Biochemist: What surface does this nanobody cover on its target, the Pcc1-like subunit of the KEOPS complex from a Thermoprotei archaeon?

Structural biologist: The edge of a β-sheet and the helix beside it. Every structure and outcome here is computed, not measured.

Biochemist: The target sequence is: MKAEILLYIDKKEQRDIYFKCLTIEYATDPFTQRKIKVFKYDPNIIKIYINMSDVSKLRAIINSYIRLIQVIYTILKLEL

The starting nanobody, our first template, is: QVQLVESGGGSVQAGGSLRLSCAASGTTSSISMFGWFRQAPGKEREGVAALITLVGTTYYADSVKGRFTVSLDNAKNTVYLQMNSLKPEDTALYYCAATNKILINWGPKALYDYWGQGTQVTVSA

Numbering is sequential along each chain, without an antibody scheme. Is the nanobody predicted to bind more weakly with Val55 to Tyr, Tyr59 to Phe and Leu111 to Asn?

Structural biologist: Yes, far more weakly, with no reliable pose. In the template, CDR2's Val55 lies against the target helix at Arg59, Ile62 and Asn63, Tyr59 grazes target Ile66, and CDR3's Leu111 meets Tyr8 on the target strand. Crowding at 55 or polarity at 111 might hurt, but the mutations cannot be separated.

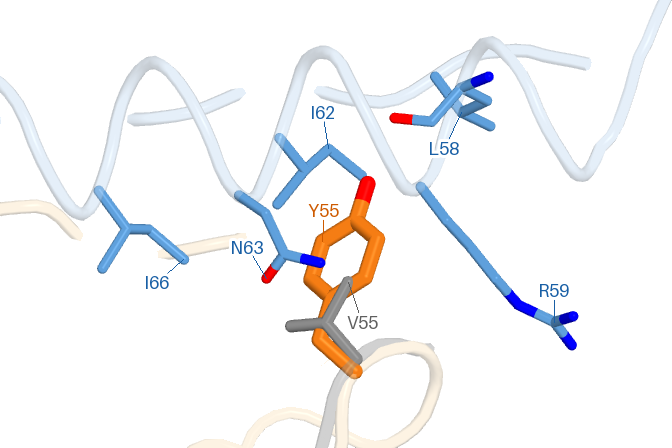
Val55 to Tyr, overlaid on the template pose near target Arg59, Ile62 and Asn63, with the old side chain gray, the new orange and target residues blue. In every panel, a dashed line is a polar contact in that particular model; a bond that most other predictions lack is treated as absent in the text.

Biochemist: Do Ile52 to Val, Tyr59 to Leu and Ile102 to Leu undermine the template's predicted binding?

Structural biologist: Yes, severely; no convincing complex emerges. CDR2's Ile52 and Tyr59 only brush target Ile66. CDR3's Ile102, however, hydrogen-bonds backbone to backbone with target Glu4 and Leu6, while its side chain contacts Ile5 and Ile62. That makes it a suspect, though unproven here.

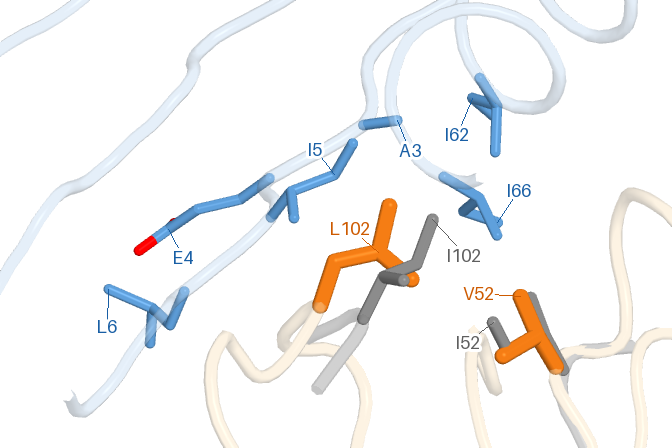
Ile102 to Leu and Ile52 to Val, overlaid on the template pose near target Ile5, Ile62 and Ile66.

Biochemist: Does Leu111 to Phe do anything to predicted binding?

Structural biologist: Yes, it strengthens it, and this becomes the template. Leucine reaches target Tyr8, whereas the ring also covers Leu6, so a broader hydrophobic face seems to suit the sheet. The gain comes despite Thr57 losing target Ile66 and Ile104 losing Leu7.

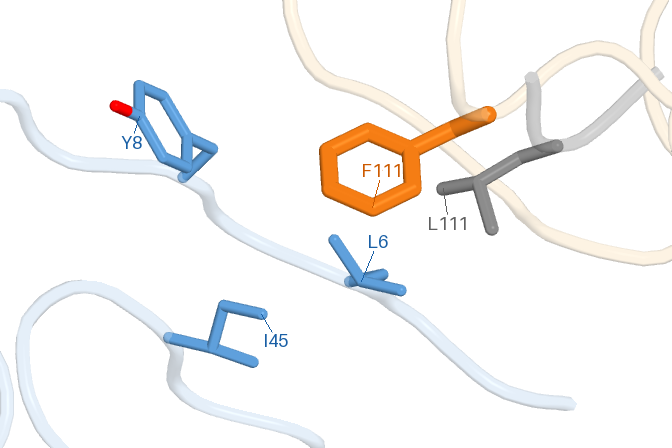
Leu111 to Phe beside target Leu6, Tyr8 and Ile45.

Biochemist: With Ile52 to Met, Val55 to Tyr and Ile102 to Gly, is modelled binding tighter or looser?

Structural biologist: Much looser, without a dependable pose. Glycine removes the side chain bridging the target's strand and helix, and frees the backbone. Tyrosine again puts a big ring where valine meets the helix. Either could matter, as could the methionine.

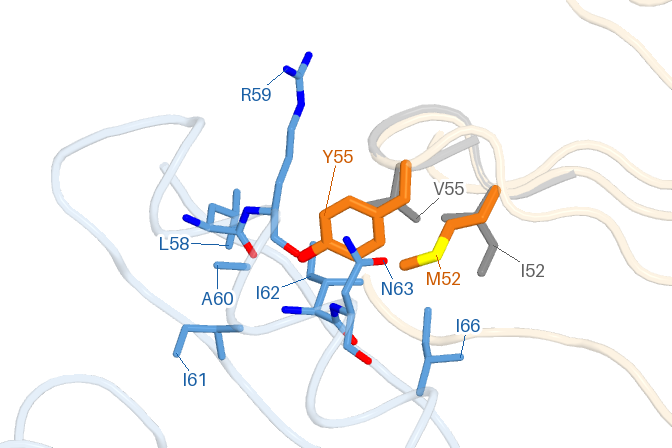
Val55 to Tyr and Ile52 to Met, overlaid on the template pose near target Arg59, Ile62 and Ile66.

Biochemist: Is the Ile104 to Glu variant expected to bind more strongly than the template?

Structural biologist: No, far more weakly, and it has no trustworthy placement. This CDR3 isoleucine rests against Ile69 on the target helix. A carboxylate there would probably give up water without finding a partner.

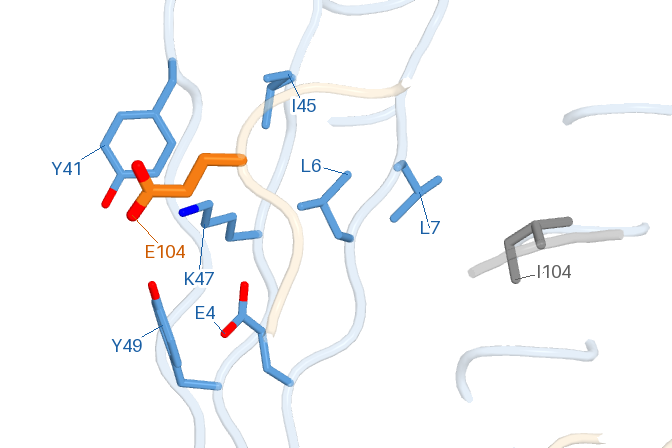
Ile104 to Glu, overlaid on the template pose, with target Leu6, Leu7 and Ile45.

Biochemist: Rate Val55 to Thr as positive, negative or null for predicted affinity.

Structural biologist: Null, most likely, so the template stays. Threonine has nearly valine's shape and keeps its contacts with target Arg59, Ile62 and Asn63, while Ile104 regains target Leu7. This partly polar spot apparently tolerates a hydroxyl.

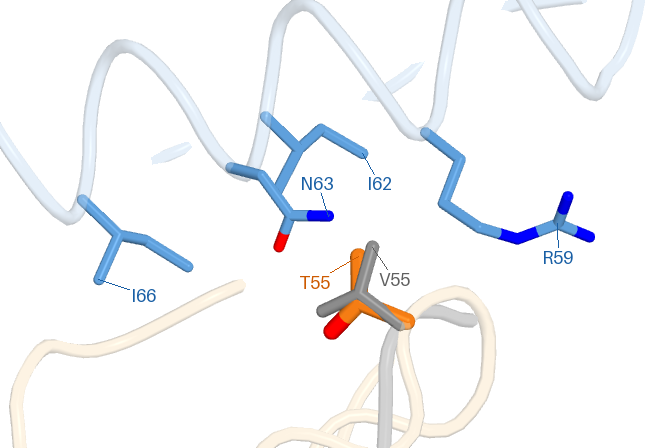
Val55 to Thr beside target Arg59, Ile62 and Asn63.

Biochemist: Do Met33 to Gln, Lys109 to Pro and Ala110 to Arg weaken predicted binding?

Structural biologist: No, they strengthen it, and all carry forward. None of the original residues steadily touches the target, and afterwards only Arg110 skims its Tyr8. Yet Thr57 recovers target Ile66, and Ile104 gains Ile5 and Leu7. The benefit may be indirect, perhaps from proline stiffening CDR3, though CDR1's Gln33 or the arginine could equally contribute.

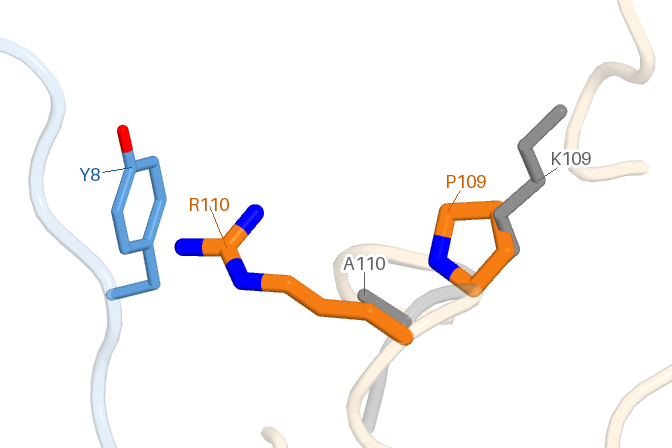
Ala110 to Arg and Lys109 to Pro near target Tyr8.

Biochemist: Do Ile102 to Phe, Arg110 to Asp and Phe111 to Tyr undermine that template in the predictions?

Structural biologist: Yes, badly, leaving no credible pose. A ring may not fit between target Ile5 and Ile62. The variant also reverses a charge near target Tyr8 and adds a hydroxyl to Phe111, which by now covers Leu6, Tyr8 and Ile45. The blame stays shared.

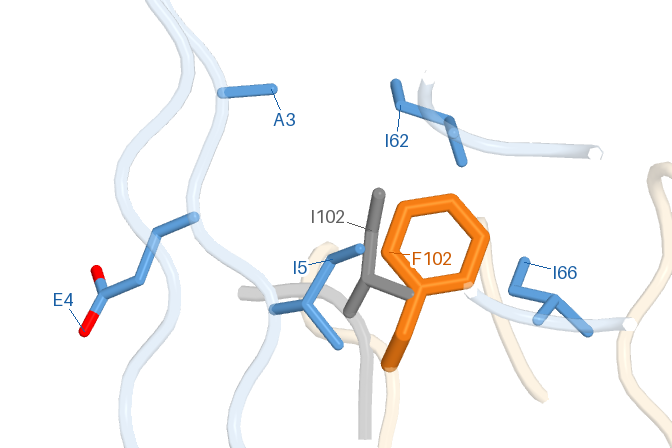
Ile102 to Phe beside target Ile5, Ile62 and Ile66.

Biochemist: Does Tyr59 to Arg change modelled binding at all?

Structural biologist: Yes, it weakens it greatly. A glancing contact with target Ile66 gives way to an equally light one with Gln70. The contacts do not explain so large a loss.

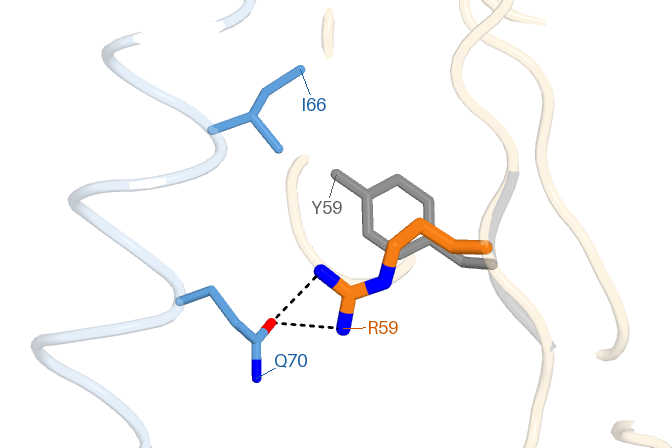
Tyr59 to Arg near target Ile66 and Gln70.

Biochemist: And is Tyr59 to Phe a tighter or looser binder in the model?

Structural biologist: Looser, though less drastically. It too shifts from target Ile66 to Gln70, and Ile104 loses target Ile5. Taken with the arginine result, this suggests that both the ring and the hydroxyl help, perhaps by positioning the loops.

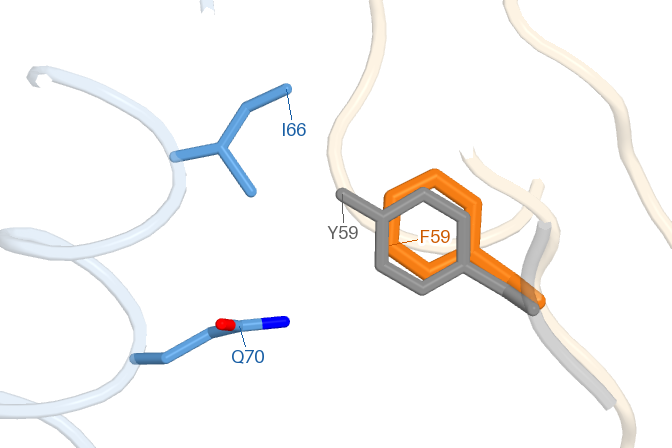
Tyr59 to Phe near target Ile66 and Gln70.

Biochemist: Is Ile102 to Leu, on its own, predicted to beat the template?

Structural biologist: No, it is far weaker. Leucine keeps the backbone bonds and still touches target Ile5 and Ile62, but Leu54 loses its packing against target Arg59, and Lys101 against Glu4. Isoleucine branches closer to the backbone, which favors strand geometry, so its exact shape may seat the neighboring residues.

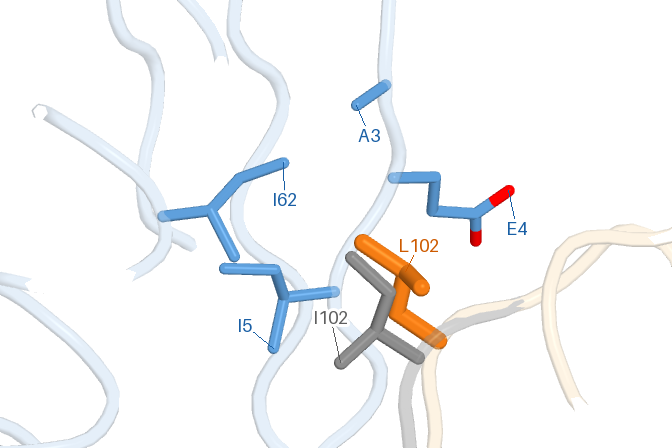
Ile102 to Leu beside target Glu4, Ile5 and Ile62.

Biochemist: How would you rate Gln33 to Phe, Lys101 to Gly and Leu103 to Ile for predicted affinity?

Structural biologist: Negative, most likely. Position 33 stays clear of the target. In CDR3, Lys101 lies across target Glu4 and Leu6, and Leu103 against Leu6; their replacements merely graze the strand. Leu54 also loses target Leu58, and Ile104 loses Ile5. New hydrogen bonds, from Ile104's backbone to target Leu6 and Tyr8 and from binder Asp62 to target Tyr73, apparently cannot repay the lost packing.

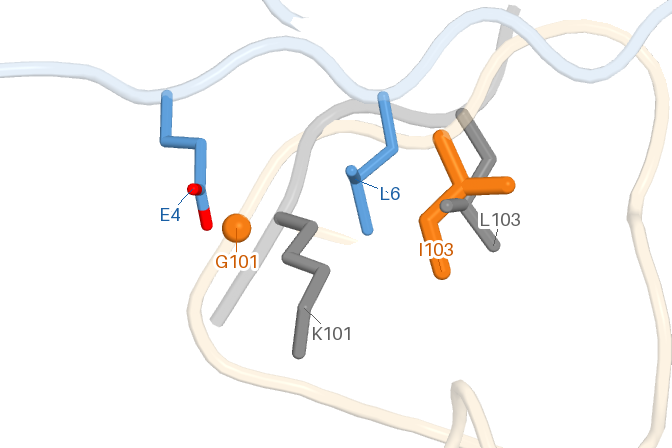
Lys101 to Gly and Leu103 to Ile beside target Glu4 and Leu6.

Biochemist: Should we expect weaker binding from Val55 to Thr, Thr57 to Leu and Leu103 to Asp?

Structural biologist: Yes, much weaker, with no settled pose. Thr55 is tolerated alone in an earlier template, so suspicion falls on the bulkier leucine beside target Ile66, or the charge placed against target Leu6.

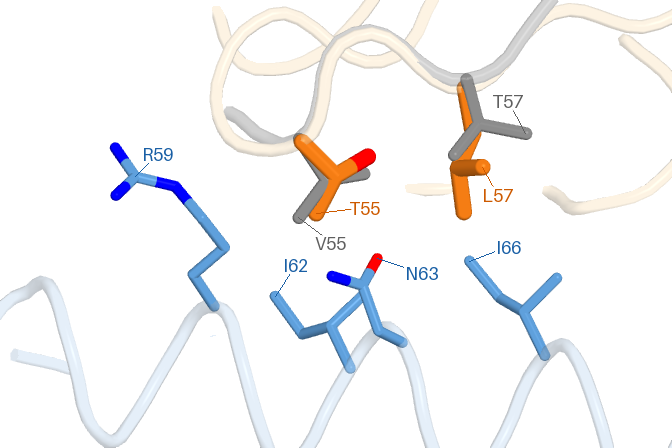
Val55 to Thr and Thr57 to Leu near target Arg59, Ile62 and Ile66.

Biochemist: Do Leu54 to Tyr, Val55 to Lys and Lys101 to Leu undercut the template's modelled interface?

Structural biologist: Yes, heavily; the arrangement becomes uncertain. CDR2's Leu54 nestles against target Leu58, Arg59 and Ile62, with a backbone hydrogen bond to Arg59. Tyrosine may crowd that spot, Lys55 may repel the arginine, and Leu101 removes a positive charge beside target Glu4. None is tested alone.

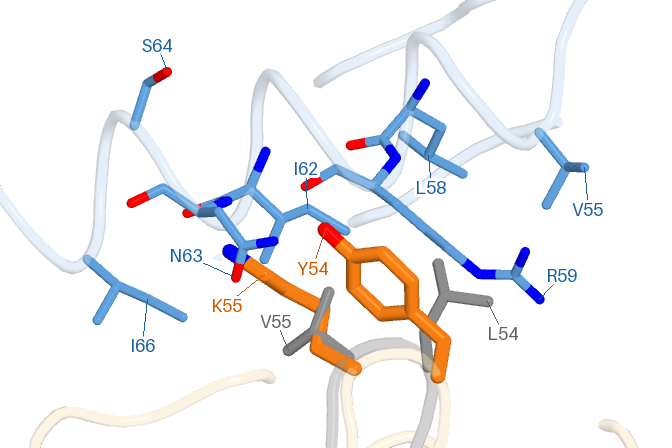
Leu54 to Tyr and Val55 to Lys, overlaid on the template pose near target Leu58, Arg59 and Ile62.

Biochemist: Does Phe111 to Ile have any predicted effect?

Structural biologist: Yes, it weakens binding. Isoleucine retains target Leu6 and Tyr8 but falls short of Ile45, and Ile104 loses target Ile5. As with leucine, a smaller aliphatic group seems to cover this patch less well than the ring.

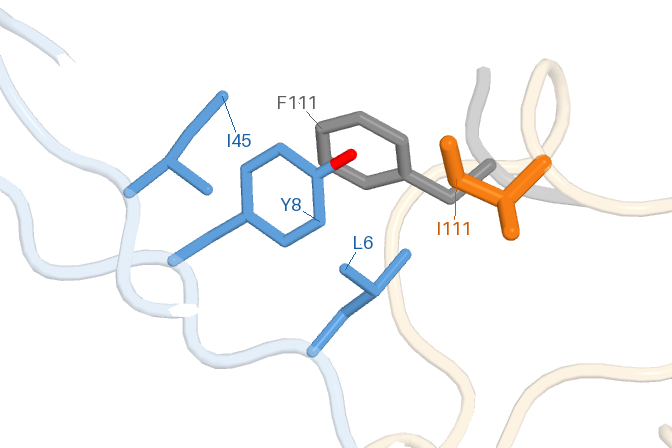
Phe111 to Ile beside target Leu6, Tyr8 and Ile45.

Biochemist: Is computed binding tighter or looser with Thr57 to Asn, Ile102 to Thr and Leu103 to Val?

Structural biologist: Far looser. Asn57 and Val103 keep their target partners, Ile66 and Leu6, and Ile104 even gains a backbone bond to Leu6. Thr102 preserves the strand pairing and touches target Ile5, but no longer reaches Ile62. That broken bridge to the helix is a plausible cause, though not an isolated one.

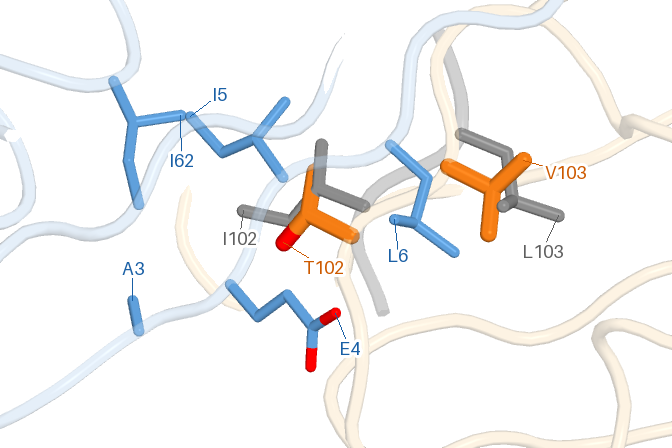
Ile102 to Thr and Leu103 to Val beside target Ile5, Leu6 and Ile62.

Biochemist: Does the model make Tyr59 to Phe, Lys101 to Thr and Ile104 to Leu a stronger variant?

Structural biologist: No, a weaker one. Thr101 adds a hydrogen bond to target Glu4, but Leu104 keeps Leu7 and Ile69 without Ile5. Phe59 again drifts toward target Gln70, while Thr57 loses target Ile66 and Pro108 loses Tyr8. Phe59 is unfavorable alone, so the other mutations' effects are unclear.

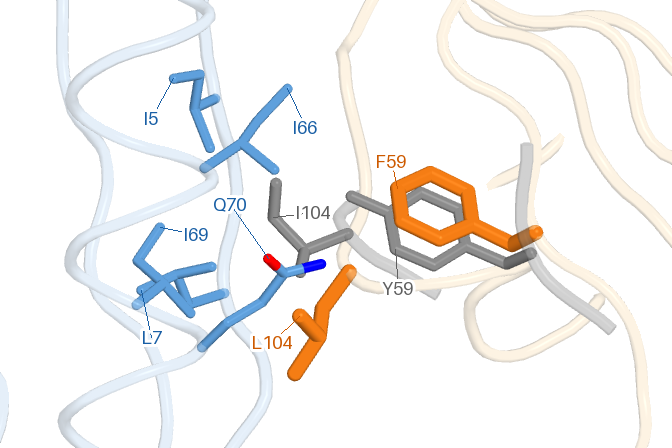
Ile104 to Leu and Tyr59 to Phe near target Leu7, Ile69 and Gln70.

Biochemist: Rate the expected effect of Ile102 to Glu, Leu103 to Val and Arg110 to Lys.

Structural biologist: Strongly negative, most likely, with no well-defined complex. The changes at 103 and 110 are chemically mild, whereas Glu102 would bring a charge between the target's hydrophobic Ile5 and Ile62. That is my leading suspect.

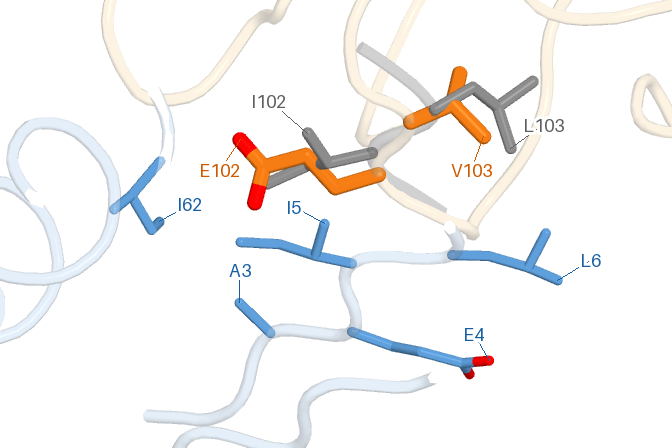
Ile102 to Glu and Leu103 to Val, overlaid on the template pose near target Ile5, Leu6 and Ile62.

Biochemist: Do Val55 to Thr, Gly107 to Tyr and Pro108 to Ile make a weaker binder in the predictions?

Structural biologist: No, a stronger one, and all are kept. Thr55 holds valine's contacts, Tyr107 makes no lasting ones, and Ile108 touches target Tyr8 more lightly than proline. However, Asn105 now lies against Tyr8 and hydrogen-bonds to its backbone, and Ile104 pairs with the backbone of target Leu6. Thr57 gives up target Ile66, and Phe111 gives up Ile45. Since Thr55 is neutral earlier, the CDR3 mutations may reshape the loop and extend the strand pairing.

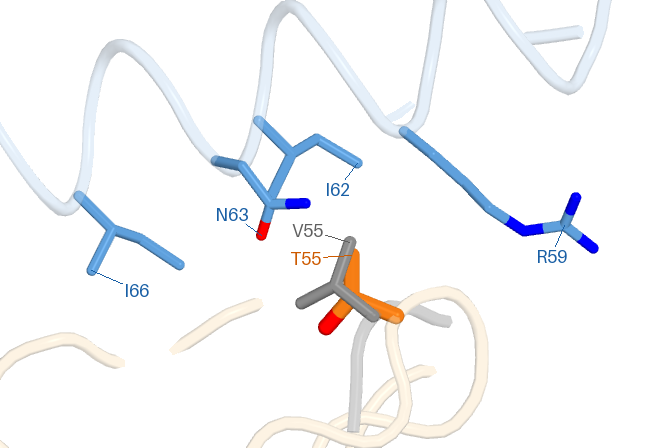
Val55 to Thr beside target Arg59, Ile62 and Asn63.

Biochemist: Which design comes out best overall?

Structural biologist: That last variant, predicted to bind far better than the start, with a confidently modelled interface. It carries Gln33, Thr55, Tyr107, Ile108, Pro109, Arg110 and Phe111.

Its sequence is: QVQLVESGGGSVQAGGSLRLSCAASGTTSSISQFGWFRQAPGKEREGVAALITLTGTTYYADSVKGRFTVSLDNAKNTVYLQMNSLKPEDTALYYCAATNKILINWYIPRFYDYWGQGTQVTVSA

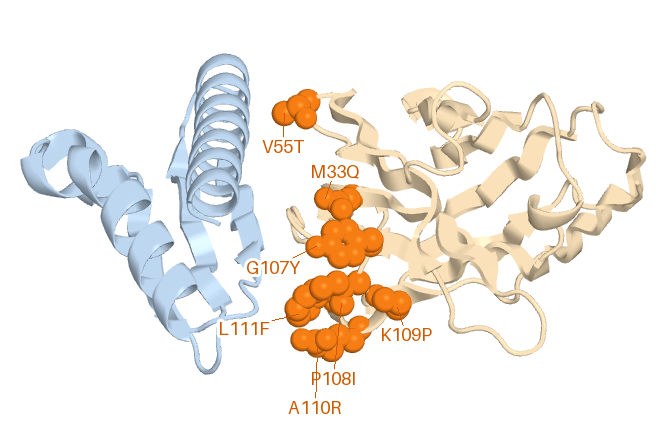
The final complex, with the target pale blue, the binder pale orange and side chains that differ from the start as orange spheres.

Biochemist: So what does this target want from a binder?

Structural biologist: The predictions favor a CDR3 that pairs with the target strand from Glu4 to Tyr8, with Asn105 holding the far end. Isoleucine at 102 bridges target Ile5 and Ile62, and a hydrophobic residue at 104 spans Ile5, Leu7 and Ile69. Lys101, Leu103 and an aromatic Phe111 cover the sheet's face. Against the helix, they favor Leu54, a compact valine or threonine at 55, and tyrosine retained at 59. Positions 107 to 110 leave room for gains, probably through loop shape.

They disfavor charge at 104, a smaller side chain at 111, and even leucine at 102. Bulk at 54 or 55 and charge at 102 or 103 also look risky, though that evidence comes only from combined mutations.